Designing a minibinder against a bacterial GAF domain protein

The target is a bacterial GAF domain-containing protein, and the sequence here may cover just one domain. The site spans a helical surface and neighbouring strands, mixing charged and hydrophobic side chains.

Target sequence: MSPEELSYLIPEDVLARLREVASAPNAKERLPFEVVHILKNNYPYYDWVGIYNLEEDDTLVLGPFLGKPSPHTRIKTDSGICGAAVREEQTIIIDDVNADPRYLACSLETKSEIVVPIFKNGVVVGEIDIDSHKHAAFTEVDRKLLEEIAVILSQVY

Starting minibinder, 65 residues: DREYRIEILNVLYQFAVEYAKNEDEFDELMYELFEEVSNEALKKIKEPDEEDVKKLFDKIVEKKQ

All structures and binding outcomes here are computed, and none has been checked by experiment. Each candidate is made from, and compared with, the parent sequence, meaning the best design so far.

Problem: Tell me whether the Y13F candidate gains or loses affinity for the target.

Solution: It gains greatly in predicted affinity and becomes the parent sequence. The starting design cannot be placed reliably, whereas Phe13, in binder helix 1, settles against target Phe33, Val36, His37 and Leu66. This largely hydrophobic patch probably suits a ring with no hydroxyl to bury.

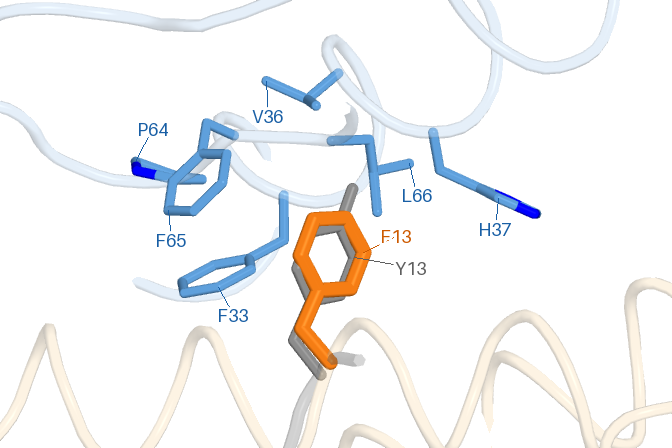
Y13F, with the old side chain gray, the new one orange and target residues, including Phe33, Val36, His37 and Leu66, blue. Here and below, any dashes link polar atoms that lie close in one sampled model; only those that persist from model to model count as bonds in the text.

Problem: Does L9M with F34I reduce binding to the target?

Solution: No, predicted binding increases, and both mutations are kept. Binder Met9 rests on target Phe33 as the leucine does. In helix 2, Ile34 retains target Glu29 and Arg30 but trades Phe33 for Asn26. Either mutation could be responsible.

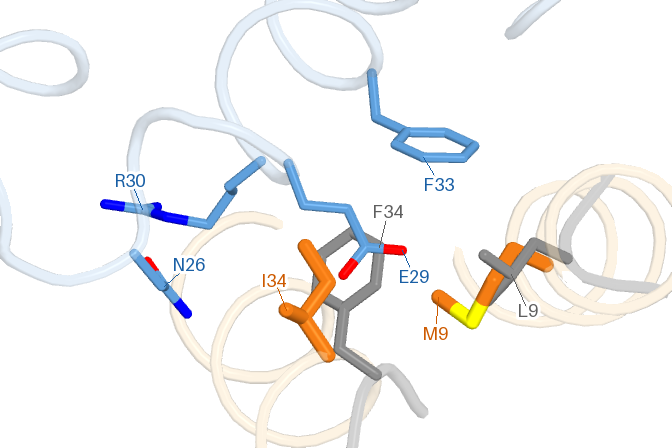
F34I and L9M beside target Asn26, Glu29, Arg30 and Phe33.

Problem: Could you advise me whether R5Y with Q14D weakens or strengthens the binder's grip?

Solution: It sharply weakens the modelled grip, so the parent sequence stays. Binder Arg5 forms a salt bridge with target Glu29, which tyrosine only grazes, while position 14 stays marginal. Binder Arg2 switches its bridge from target Glu55 to Glu29, and binder Glu35 loses its hydrogen bond to target Asn26. Removing the charge at position 5 plausibly contributes.

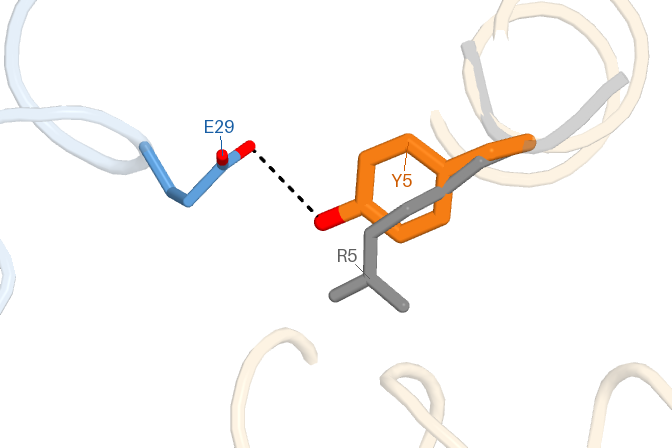
R5Y beside target Glu29.

Problem: How does F13Y alter the way the binder recognises the target?

Solution: Predicted recognition becomes far worse, and Phe13 stays. Tyrosine hydrogen-bonds to the target backbone at Phe33 and His37 but no longer packs against His37. Binder Gln14 gains a hydrogen bond and Glu35 loses one. The new bonds apparently cannot repay the cost of stripping water from the hydroxyl.

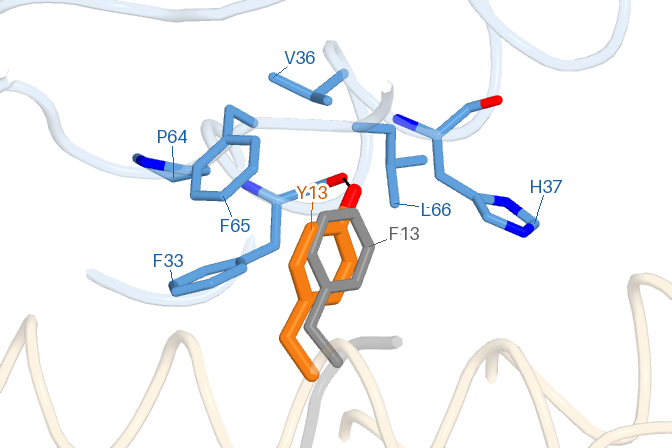
F13Y among target Phe33, Val36, His37 and Leu66.

Problem: Tell me whether the candidate with E23D and Y31F gains or loses affinity.

Solution: Neither; predicted affinity is about the same, and the parent sequence stands. The shorter Asp23 gives up hydrogen bonds to target His37 and Asn41. Phe31 still lies against target Asn26 and Arg30, though its backbone no longer bonds to Asn26. These bonds seem to matter little here.

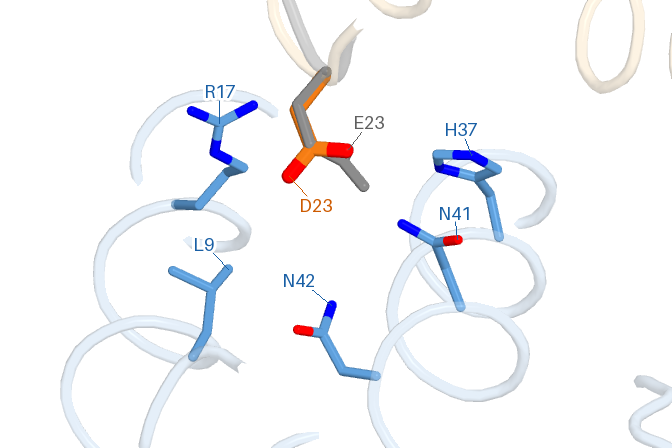
E23D near target Arg17, His37 and Asn41.

Problem: Does R2K with Y31D reduce binding?

Solution: No, computed binding increases, and both mutations carry forward. Lys2 preserves a salt bridge to target Glu55. Asp31 still hydrogen-bonds to target Asn26 and replaces ring packing with a salt bridge to target Arg30, which binder Asp27 now also engages. This charge pairing may outweigh the contacts lost by binder Val17, Asp24 and Phe26.

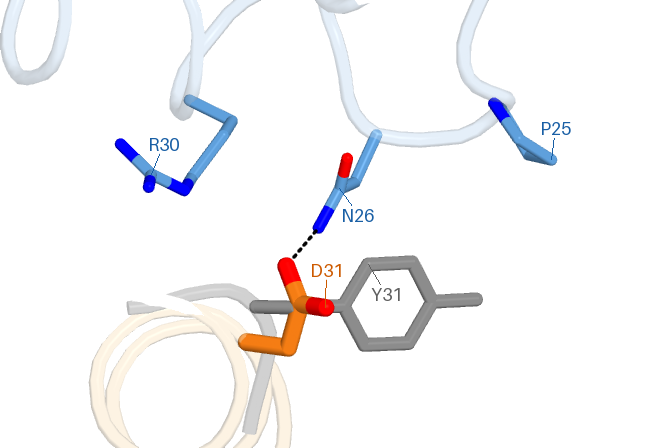
Y31D beside target Pro25, Asn26 and Arg30.

Problem: Does M9E with I34L weaken or strengthen the grip?

Solution: It weakens the predicted grip, and neither mutation is kept. Glu9 still touches target Phe33, and Leu34 adds Phe33 to its contacts. However, binder Arg5 loses its bridge to target Glu29, and binder Glu3 leaves target Val61. A carboxylate against an aromatic ring is one likely liability.

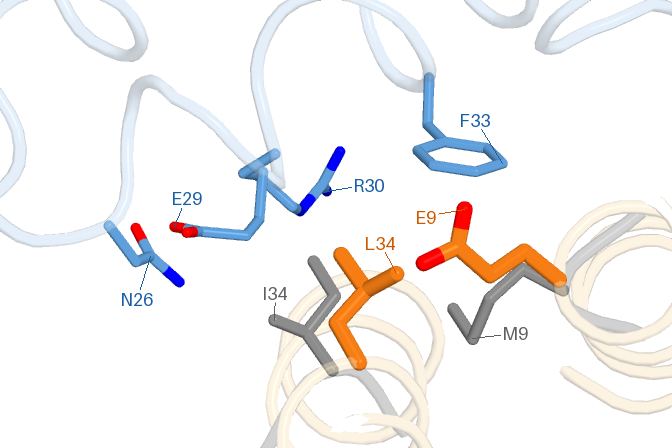
I34L and M9E near target Glu29, Arg30 and Phe33.

Problem: How do E3Q and D27E alter recognition?

Solution: Modelled recognition worsens greatly, so both are dropped. Gln3 loses the salt bridge to target Arg74 and most contact with Val61. Glu27 keeps the bridges to target Arg17 and Arg30 but presses against the similarly charged Glu34, and binder Met30 comes off Arg30. Either mutation could do the harm, despite new contacts from binder Gln14 and Val17.

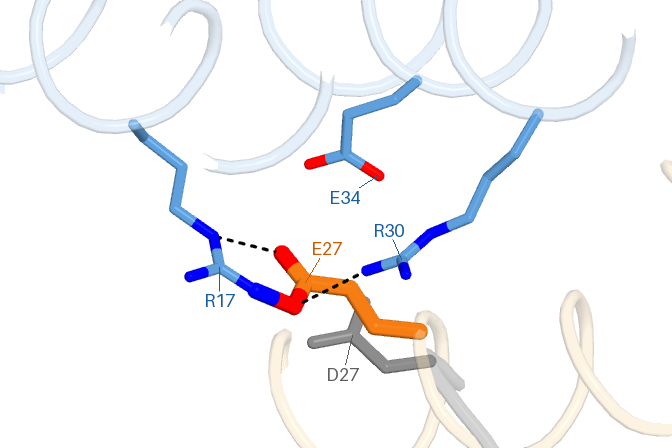
D27E among target Arg17, Arg30 and Glu34.

Problem: Tell me whether the K55P candidate gains or loses affinity.

Solution: It gains predicted affinity and becomes the parent sequence. Neither lysine nor proline at this position in binder helix 4 makes lasting contact with the target, so the contacts do not explain the gain.

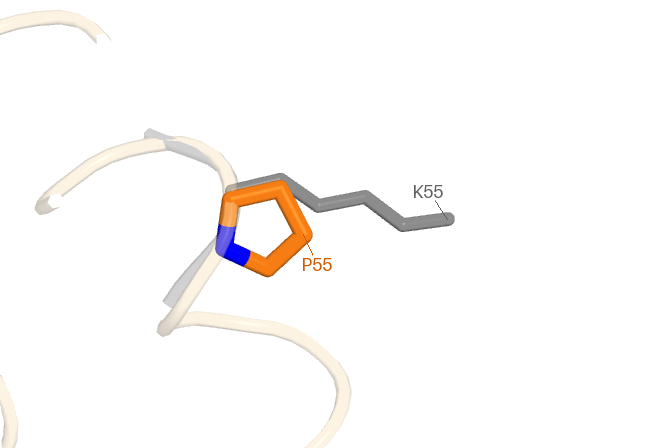
K55P, with no target residue near enough to draw.

Problem: Does R5E reduce binding?

Solution: Yes, it reduces predicted binding, and Arg5 stays. Arginine pairs with target Glu29, while glutamate finds no stable partner. With no other mutation present, this suggests that the positive charge is useful.

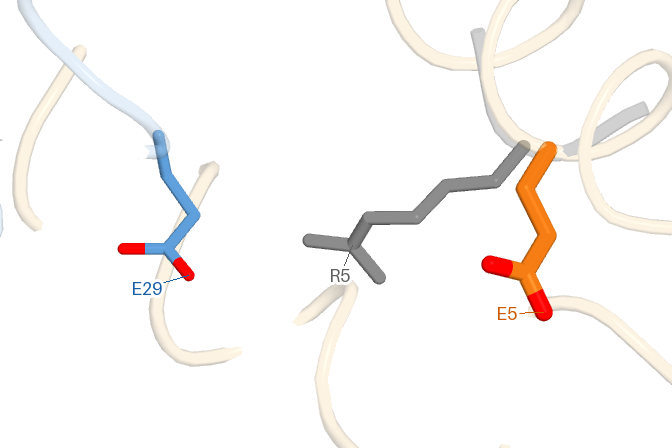
R5E beside target Glu29.

Problem: Could you advise me whether N10S with E23A weakens or strengthens the grip?

Solution: It greatly weakens the computed grip and is discarded. Binder Asn10 hydrogen-bonds to the target backbone at Gly63 and Phe65 and lies against Pro64 and Phe65; the shorter serine keeps only the Gly63 bond. Ala23 loses the bond to target Asn41, and binder Asp31 loses its bridge to target Arg30. The damage may be shared.

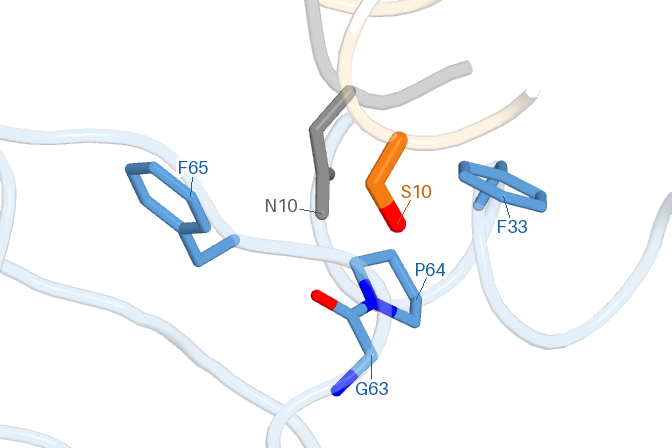
N10S beside target Gly63, Pro64 and Phe65.

Problem: How does D27Y alter recognition?

Solution: Predicted recognition worsens, so Asp27 remains. Tyrosine packs against and hydrogen-bonds with target Arg17, Arg30 and Glu34, but gives up the salt bridges to the arginines. Charge appears more valuable here than added surface.

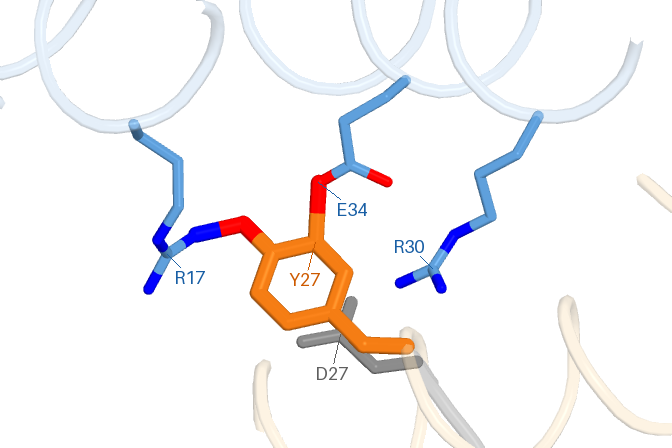
D27Y among target Arg17, Arg30 and Glu34.

Problem: Tell me whether the candidate with F13I and Q14H gains or loses affinity.

Solution: It loses a great deal of predicted affinity and is set aside. Ile13 reaches target Phe33 and Leu66 but misses Val36 and His37, and binder Met30 leaves target Arg30. His14 adds packing on target Phe65 and Leu66 and a bond to the Gly67 backbone, apparently too little to compensate.

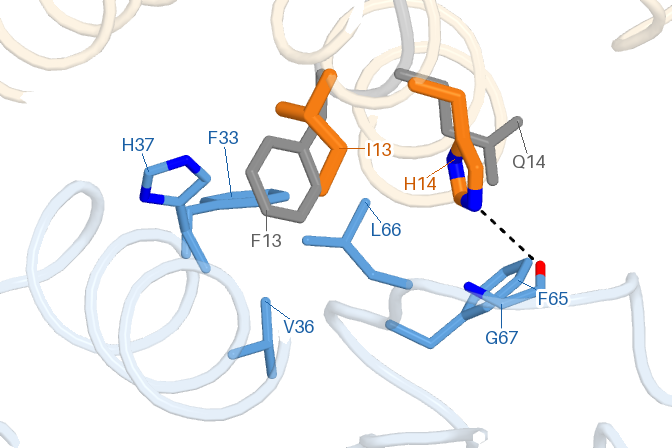
F13I and Q14H near target Phe33, Val36, His37, Phe65, Leu66 and Gly67.

Problem: Does N10Y reduce binding?

Solution: Yes, modelled binding falls steeply, and Asn10 stays. Tyrosine leans on target Phe33, Gly63 and Pro64 without making asparagine's bonds to the backbone. Binder Glu3 also loses target Val61 and Arg74, and binder Ile6 loses target Gly63, suggesting that the bulky ring displaces helix 1.

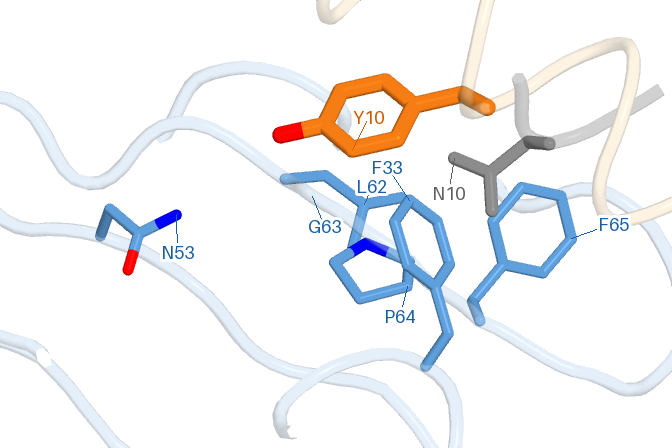
N10Y beside target Phe33, Gly63, Pro64 and Phe65.

Problem: Does F26N weaken or strengthen the grip?

Solution: It severely weakens the predicted grip and is not kept. Binder Phe26 rests on target His37, whereas the asparagine candidate has no reliable bound arrangement from which to read contacts. Hydrophobic bulk here may support the interface, the binder's own fold, or both.

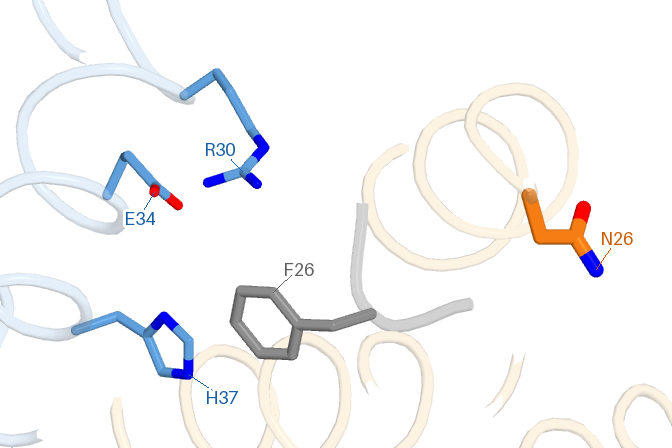
F26N, laid onto the parent sequence's pose, near target Arg30, Glu34 and His37.

Problem: How do F13L and D27Q alter recognition?

Solution: Computed recognition worsens, and the parent sequence stands. Leu13, like isoleucine, misses target Val36 and His37. Neutral Gln27 merely brushes the arginines that aspartate pairs with, and binder Glu23 loses its bond to target Asn41. Both mutations plausibly cost something.

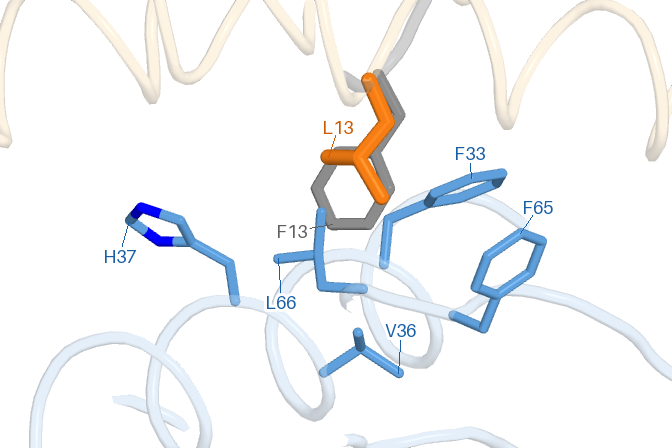
F13L among target Phe33, Val36, His37 and Leu66.

Problem: Tell me whether the F26L candidate gains or loses affinity.

Solution: Neither; predicted affinity is essentially unchanged, and Phe26 stays. Leucine preserves the packing on target His37, to which binder Glu23 gains a hydrogen bond. Set beside F26N, this suggests that position 26 needs a hydrophobic side chain, though not necessarily a ring.

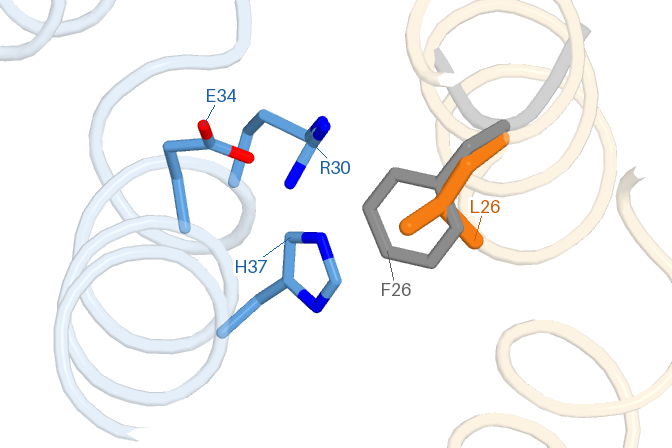
F26L near target Arg30, Glu34 and His37.

Problem: Does E3A with N10Q reduce binding?

Solution: No, predicted binding roughly holds, though neither mutation is adopted. Ala3 gives up target Val61 and Arg74. Gln10 loses the bond to target Gly63 but keeps the Phe65 backbone bond and the packing on Pro64 and Phe65, while binder Arg5 adds packing on target Glu29. The longer amide seems tolerated, and the Arg74 bridge dispensable in this setting.

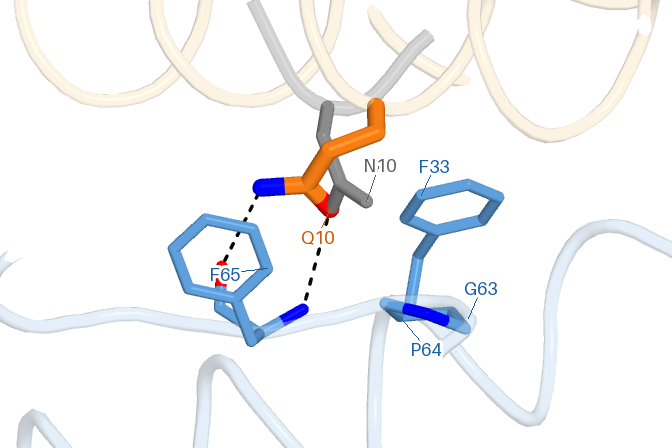
N10Q beside target Gly63, Pro64 and Phe65.

Problem: Could you advise me whether D27M weakens or strengthens the grip?

Solution: It weakens the modelled grip, so Asp27 stays. Methionine touches target Arg30 but cannot form salt bridges with it or Arg17. Binder Glu23 and Met30 also lose their contacts with target Asn41 and Arg30, respectively. Again, packing seems a poor substitute for charge here.

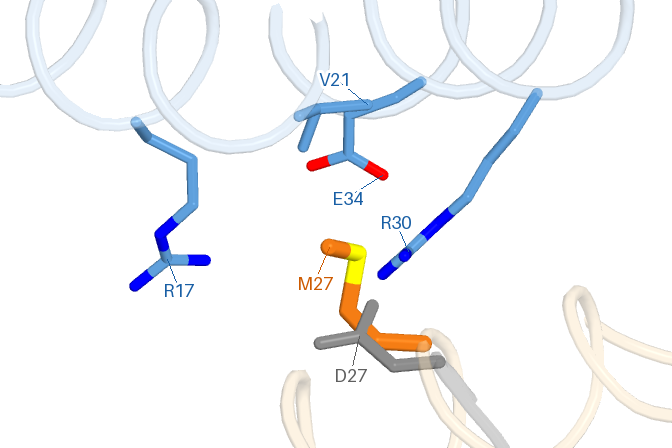
D27M near target Arg17, Val21, Arg30 and Glu34.

The best design overall is the K55P candidate, which carries R2K, L9M, Y13F, Y31D, F34I and K55P. It has a confidently modelled interface and is predicted to bind far better than the start.

Final sequence: DKEYRIEIMNVLFQFAVEYAKNEDEFDELMDELIEEVSNEALKKIKEPDEEDVKPLFDKIVEKKQ

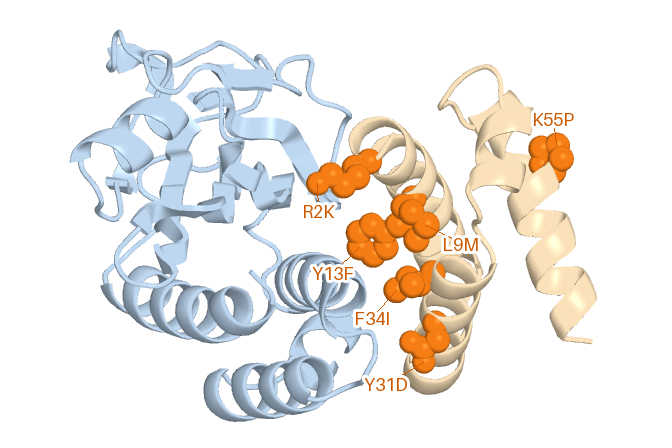
The whole final complex, with the target pale blue, the binder pale orange and side chains that differ from the start as orange spheres.

The predictions favour a hydrophobic centre around target Phe33. Binder position 13 does best as phenylalanine, which also reaches target Val36, His37 and Leu66, with binder Ile6, Met9, Val17 and Met30 packing nearby. Binder position 26 accepts phenylalanine or leucine against target His37. Position 10 favours an amide that bonds to the target's strand backbone, either asparagine or, as tested alongside E3A, glutamine.

Around this centre, the predictions favour complementary charges: binder Arg5 facing target Glu29, and binder Asp27 facing target Arg17 and Arg30. Binder Asp31 and Ile34 also meet Arg30, though each comes from a paired change and cannot be credited alone. Pro55 helps for reasons the contacts leave open.

They argue against a hydroxyl on the ring at binder position 13, a bulky ring at 10, a small polar residue at 26, a negative charge at 5 and a neutral residue at 27. Aliphatic residues at 13, serine at 10 and glutamate at 9 or 27 also look unfavourable, although that evidence comes only from paired mutations.